A minibinder along the C-terminal strand of D-aminoacyl-tRNA deacylase

The surface we are looking at is a beta strand near the C-terminus of bacterial D-aminoacyl-tRNA deacylase, together with the loops at either end and a neighboring helix. A minibinder of 94 residues covers this patch. Every structure and every change in binding that I describe comes from a computational prediction, and none has been measured.

Here is the target: MKAVIQRVKEASVSVDGKIISQINQGLLVLACVEKGDDEKIVDWMADKIVNLRIFPDPEGKFNLSLKNINGEVLLVSNFTICGQLKKGTRPSFHLAEDPAQAEAILKSLAEKIKQKGINVKEGVFKAYMDIALINDGPVTIILEKSNQKP

And here is the starting binder: GKIRFSMEYEAPKSAKDAFAKALETIGDVVRDAVAAAPSYELEIIYDPNERAVYADLILDNPNAIKLLREQIEKGKAKAKKEGGSLRVKEQPHN

Predicted structure:
């Protein structure tokens, strides 16, 4: 599973000119489910998202987690994060999971984050989405975990 | 066993986009090792206040570990030449 995470003052997802999900302060999580992703990878991703110390304390040091600030998560599927550019300029997405399985795994990720006491809003799977955000920083996090067989 | 590589990159003061420079530098260091690893964990955090990127890479494949060690030495030399720094710690991961 690969994720690109942005610390935001706010973020929203719009489809066909309508806002369908939005958050205030927290994290925008752009995630791609890969073939071989399982519940252990989902557990790892959920734990990282909730517990990463990337919010400033009163002294401006990154000592606070999403939970410490009572922040929110906007979770969005983005298969293009799984893109491979080893051959020419056309990306390969062969590592990305099939759409139905990818949706099920992202629902599991959202549920595990919610179980940790975090408000989670979701995008629309396989929709063309307009994503609006105000970066808080910017602070960008890249998380990747793979259990692919040789 | 699994080895954790904890990397700290500080961008040169001359870099106008410290994050882009840091991501390029860390990406160049890790790319071949990640491609060679059947399993891995990667965490990258940008701190704009320090103009620094913190990266943790966990590997267990001997060939991937060898590739990473080679790219770390190249990355350290390149960072120093450009006026930045790359620091790396290795430790067992359990």
């Amino acid at each position: 599973m690969k994720a690109v995470i942005q610390r935001v003052k706010e973020a929203s997802v719009s489809v066909d000119g309508k806002i369908i999900s939005q958050i205030n302060q927290g994290l925008l999580v752009l995630a791609c489910v890969e073939k071989g992703d399982d519940e252990k990878i989902v557990d790892w991703m959920a734990d990282k998202i909730v517990n990463l110390r990337i919010f400033p304390d009163p002294e401006g040091k990154f000592n606070l987690s999403l939970k410490n600030i009572n922040g929110e998560v906007l979770l969005v599927s983005n298969f293009t994060i799984c893109g491979q550019l080893k051959k020419g300029t056309r990306p390969s997405f062969h590592l990305a999971e099939d759409p139905a399985q990818a949706e099920a795994i992202l629902k599991s990720l959202a549920e595990k984050i919610k179980q940790k006491g975090i408000n989670v809003k979701e995008g629309v799977f396989k929709a063309y989405m307009d994503i609006a955000l105000i970066n808080d920083g910017p602070v960008t996090i890249i998380l990747e975990k793979s259990n692919q067989k040789p | 066993g699994k080895i954790r590589f904890s990397m700290e990159y500080e961008a040169p003061k001359s870099a106008k986009d410290a994050f882009a420079k840091a991501l390029e530098t860390i990406g160049d260091v890790v790319r071949d090792a990640v491609a060679a690893a059947p399993s891995y964990e990667l965490e990258i955090i940008y701190d704009p206040n320090e103009r620094a990127v913190y990266a943790d890479l966990i590997l267990d494949n001997p060939n991937a570990i060898k590739l990473l060690r080679e790219q770390i030495e190249k990355g350290k030399a390149k960072a120093k030449k450009e006026g930045g720094s790359l620091r790396v710690k290795e430790q067992p991961h359990n």

The binder lays its second strand alongside the target's strand. Its Y40, L42, I44 and Y46 make backbone hydrogen bonds with target S146, E144, I142 and T140, respectively. Between them, binder E41 meets target W44 and K145, binder E43 forms a salt bridge with target K48, and binder I45 rests against target I54 and I141. The binder's first helix contributes F19 and L23. We compare each mutant with the baseline, meaning the best design so far.

We begin with L42Y, and predicted affinity falls. Besides pairing through its backbone, the binder's leucine lies against target E144. With tyrosine, the binder cannot be placed reliably on the target. The ring may be too bulky here, though we have no dependable new contacts to check that against.

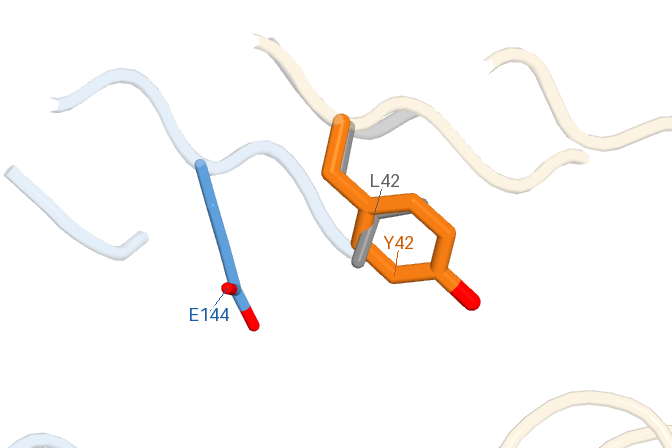
Binder replacement L42Y is shown beside target E144, with the old side chain in gray, the new one in orange and target residues in blue. Throughout, dashed lines are the polar contacts of just the one model drawn; the text goes by what most predictions agree on, which may be fewer bonds.

Two positions along, I44Y makes the modelled interaction much weaker. The isoleucine sits against target I142, a natural hydrophobic pairing, while their backbones hydrogen-bond. The mutant has no trustworthy bound arrangement, which suggests that a large ring fits poorly over the paired strands.

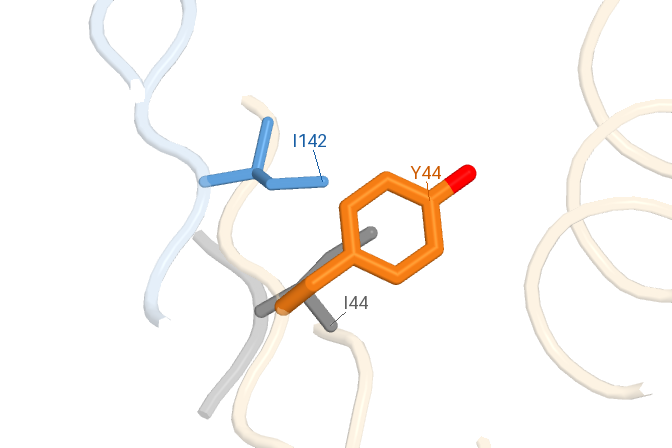
Binder replacement I44Y is shown with target I142.

Now take F19H, in the first helix. Predicted affinity rises sharply. Phenylalanine simply leans on target T140, whereas histidine hydrogen-bonds to it and rests against target P138. Elsewhere, binder L23 gains contact with target T140, and binder P48 with target G137. A plausible reading is that histidine keeps a flat ring for packing while offering the threonine a polar partner. This mutant becomes the baseline.

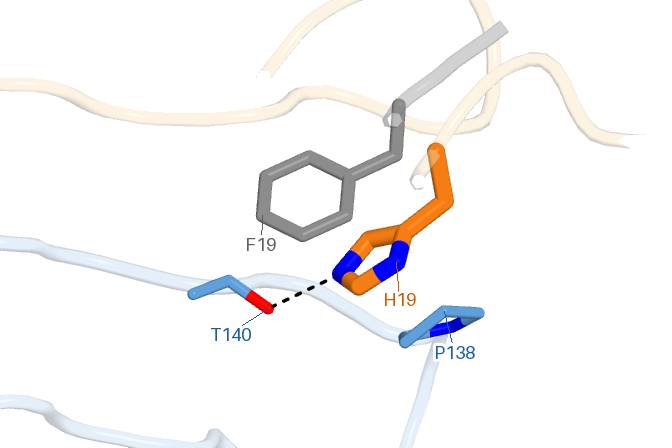
Binder replacement F19H is shown with target P138 and T140.

With K21V, in the same helix, computed binding goes up. Neither lysine nor valine keeps any lasting contact with the target, so the interface does not explain the gain. The effect may lie within the binder itself. We carry it forward, and the baseline is now F19H+K21V.

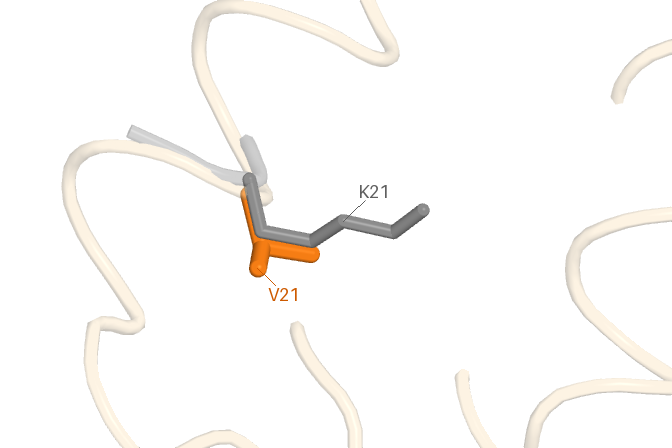
Binder replacement K21V is shown, with no target residue near enough to draw.

What about H19L? The modelled interaction gets far weaker. Leucine loses both the hydrogen bond to target T140 and the packing against target P138, and the contacts that binder L23 and P48 gained with histidine disappear too. Since phenylalanine and leucine both trail histidine, hydrophobicity alone seems insufficient here. We keep H19.

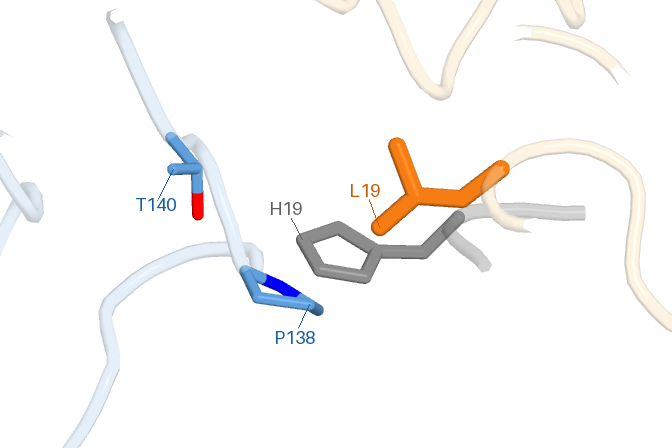
Target P138 and T140 appear beside binder replacement H19L.

In a binder loop, D60E leaves predicted affinity essentially unchanged. The side chain grows by a methylene and keeps its charge, and neither version engages the target consistently. The baseline retains D60.

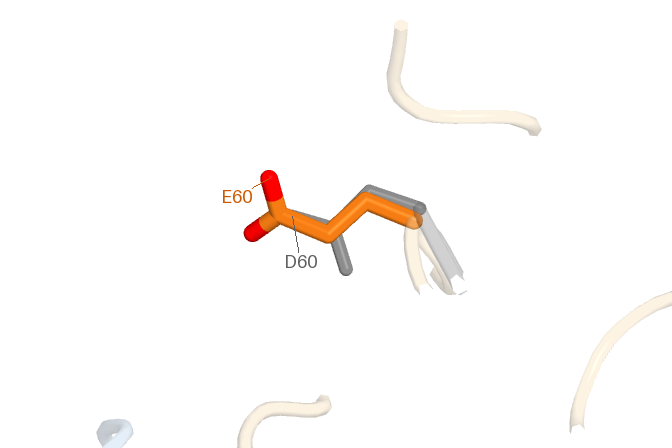
Binder replacement D60E appears with no target residue in drawing range.

A37T, in the loop leading into the binder's second strand, is computed to be unfavorable. Alanine only grazes target K149, and threonine finds no stable partner. Binder P38 picks up a backbone hydrogen bond to target S146, so the loop may be shifting, but these contacts do not clearly account for the loss.

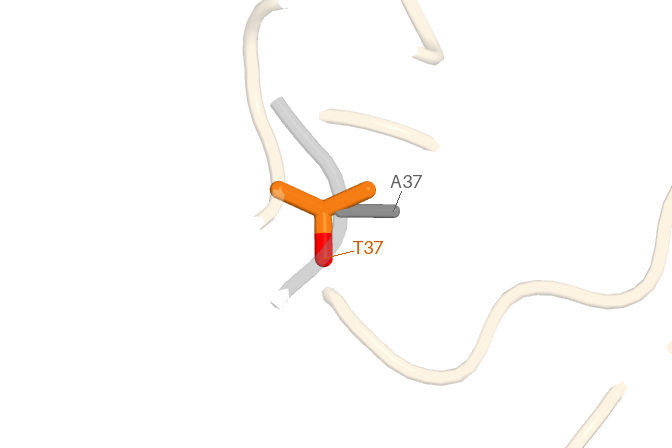
Binder replacement A37T is shown, with the target too distant to draw.

At the other end of that strand, P48Y is expected to reduce affinity greatly. The binder's proline nestles against target G137, P138 and V139. Tyrosine keeps to P138, adding a backbone hydrogen bond with it, but binder H19 loses its hold on target P138 and T140, and binder L23 also leaves T140. The larger residue may be displacing the helix, at a cost the new bond cannot repay.

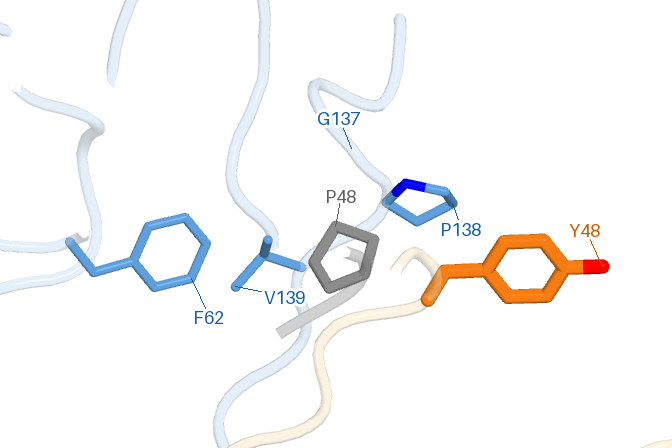
Binder replacement P48Y is shown among target F62, G137, P138 and V139.

Back in the strand, L42E sends computed binding steeply down. Where leucine pairs with target E144 and lies against it, glutamate yields no reliable complex. Repulsion between neighboring acids is a reasonable guess, although charge cannot explain why tyrosine also does poorly here.

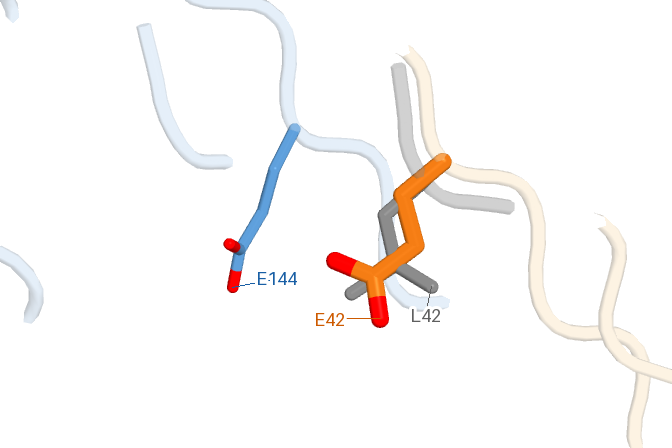
Binder replacement L42E is overlaid on the earlier design's pose, next to target E144.

For S39V, predicted affinity falls a long way. The binder's serine sits against target N147 just before the strands pair, and with valine the binding geometry becomes uncertain. A small polar residue may suit both the asparagine and the bend of the loop better than a branched hydrophobic one.

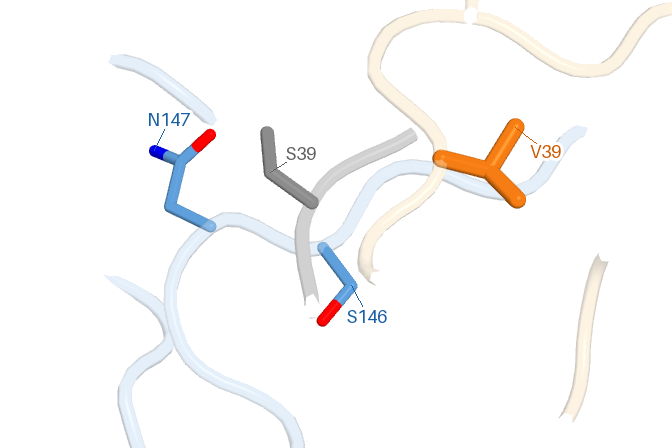
Binder replacement S39V is laid onto the earlier design's pose, with target S146 and N147.

With A37Y, the modelled interaction gets weaker. Alanine's faint touch on target K149 is gone, and the ring makes no lasting contact in its place. Binder P38 gains a backbone hydrogen bond to target S146 and packing against target Q148. As with threonine, extra contacts next door do not add up to a better prediction.

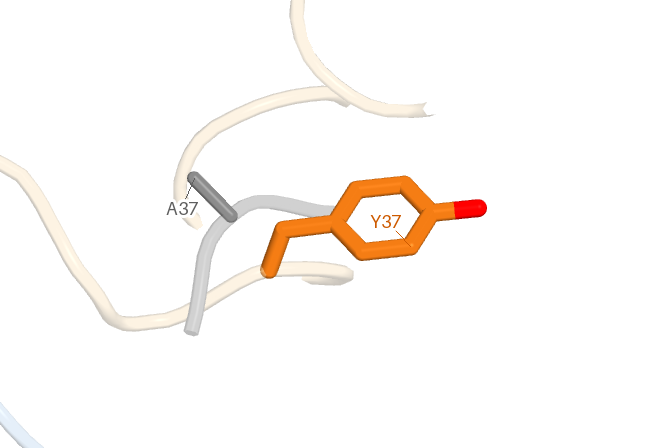
Binder replacement A37Y appears without target residues, none being close enough.

We now see L42Y on the F19H+K21V baseline, and it is computed to be strongly unfavorable. Leucine's backbone pairing and packing with target E144 again give way to an uncertain placement. The replacements in the helix evidently do not make tyrosine acceptable here.

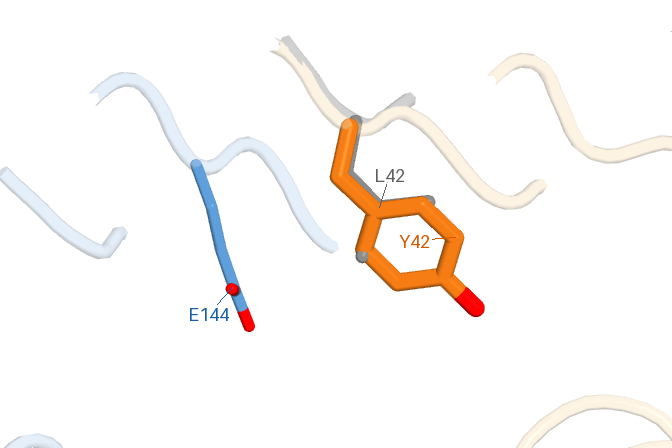
Target E144 is drawn beside binder replacement L42Y.

D32P, in the first helix, leaves computed binding about level. Neither residue has a persistent contact with the target. You might expect a penalty, because proline tends to disrupt helices, and the contacts do not tell us why none appears. The baseline keeps D32.

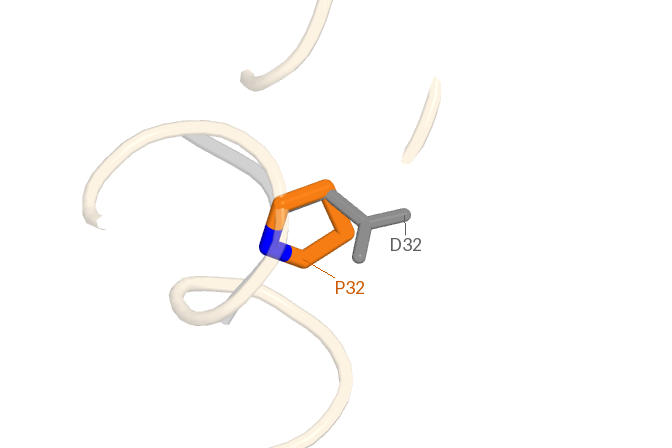
Binder replacement D32P is shown, with no target residue close enough to include.

Next comes E41W, and predicted affinity falls sharply. The binder's glutamate hydrogen-bonds to target W44, forms a salt bridge with target K145 and lies against both. Tryptophan can supply neither the negative charge nor the accepting oxygens, which may be why this mutant has no dependable binding mode.

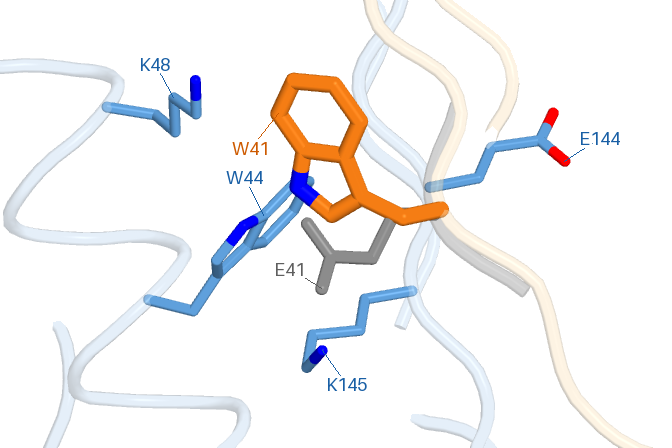
Binder replacement E41W is superimposed on the earlier design's pose, with target W44, K48, E144 and K145.

L42A is expected to reduce affinity. Alanine preserves the backbone hydrogen bond with target E144 but loses the packing there, and binder I44 no longer rests on target I142. So a smaller, a larger and a charged residue all trail leucine, suggesting that the position needs a medium-sized hydrophobic side chain.

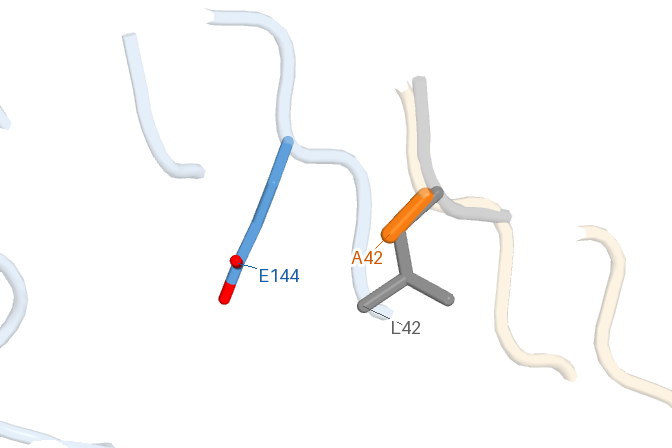
Binder replacement L42A is shown next to target E144.

With D47L, at the end of the binder's strand, the modelled interaction becomes much weaker. Both side chains lie against target F62, so the contacts leave this result unexplained. Leucine looks like a natural partner for an aromatic ring, but the aspartate may help shape the adjoining loop.

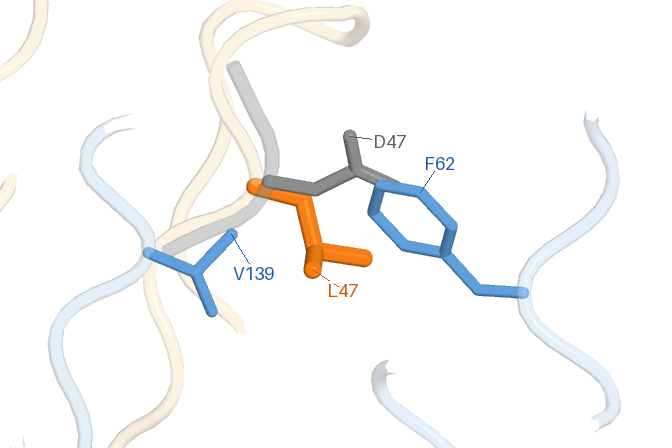
Binder replacement D47L appears with target F62 and V139.

Computed binding goes down with A35L, near the end of the first helix. A glancing contact with target K149 is exchanged for one with target Q84, and binder P38 gains a backbone hydrogen bond to target S146. That bond also appears with A37T and A37Y, so it may signal a less favorable arrangement of the loop.

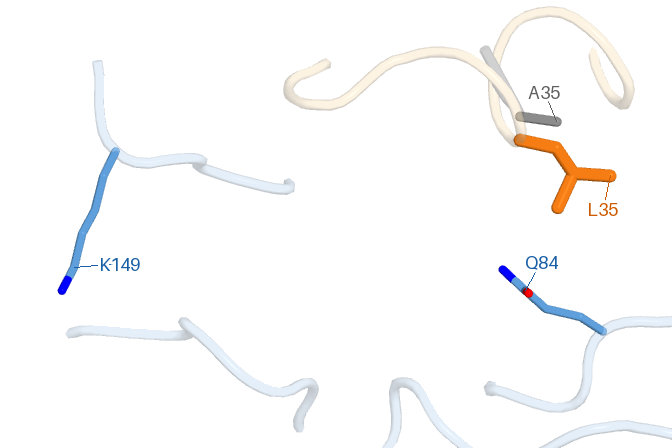
Binder replacement A35L is shown with target Q84 and K149.

A37D is computed to be highly unfavorable. Since the binder's alanine brushes target K149, you could imagine a new salt bridge, but no reliable complex emerges. Threonine, tyrosine and aspartate all trail alanine, which suggests that this loop prefers a very small side chain here.

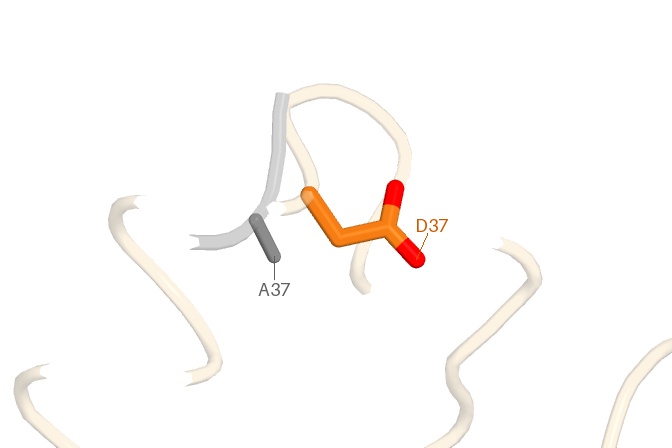
Binder replacement A37D is shown, with no target residue within drawing distance.

The best design overall is therefore F19H+K21V, with a confidently modelled interface and predicted binding far stronger than at the start.

Its sequence is: GKIRFSMEYEAPKSAKDAHAVALETIGDVVRDAVAAAPSYELEIIYDPNERAVYADLILDNPNAIKLLREQIEKGKAKAKKEGGSLRVKEQPHN

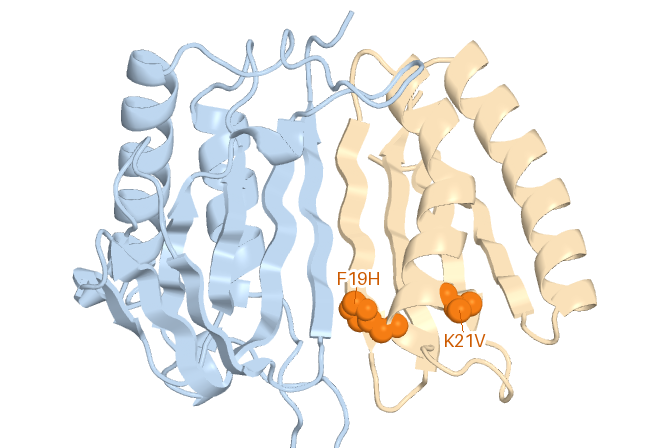
The whole final complex shows the target in pale blue and the binder in pale orange, with the side chains changed by F19H+K21V as orange spheres.

So what does this target want from a binder? The predictions favor a strand, binder Y40 through Y46, paired backbone to backbone with target S146 through T140. They favor keeping the aliphatic L42 and I44 on that strand, and the acidic E41 facing target W44 and K145. Binder Y40, E43, I45 and Y46 also carry the interface, though no mutant tests them. In the binder's helix, the preference is for histidine at 19, which can both pack against target P138 and hydrogen-bond to target T140, and for valine over lysine at 21, for reasons the contacts do not reveal.

Around the ends of the binder's strand, the predictions favor compact residues: A35, A37 and S39 on the way in, D47 and P48 on the way out. They argue against added bulk at those positions, against large aromatic rings at 41, 42 or 44, and against shrinking L42 or making it acidic.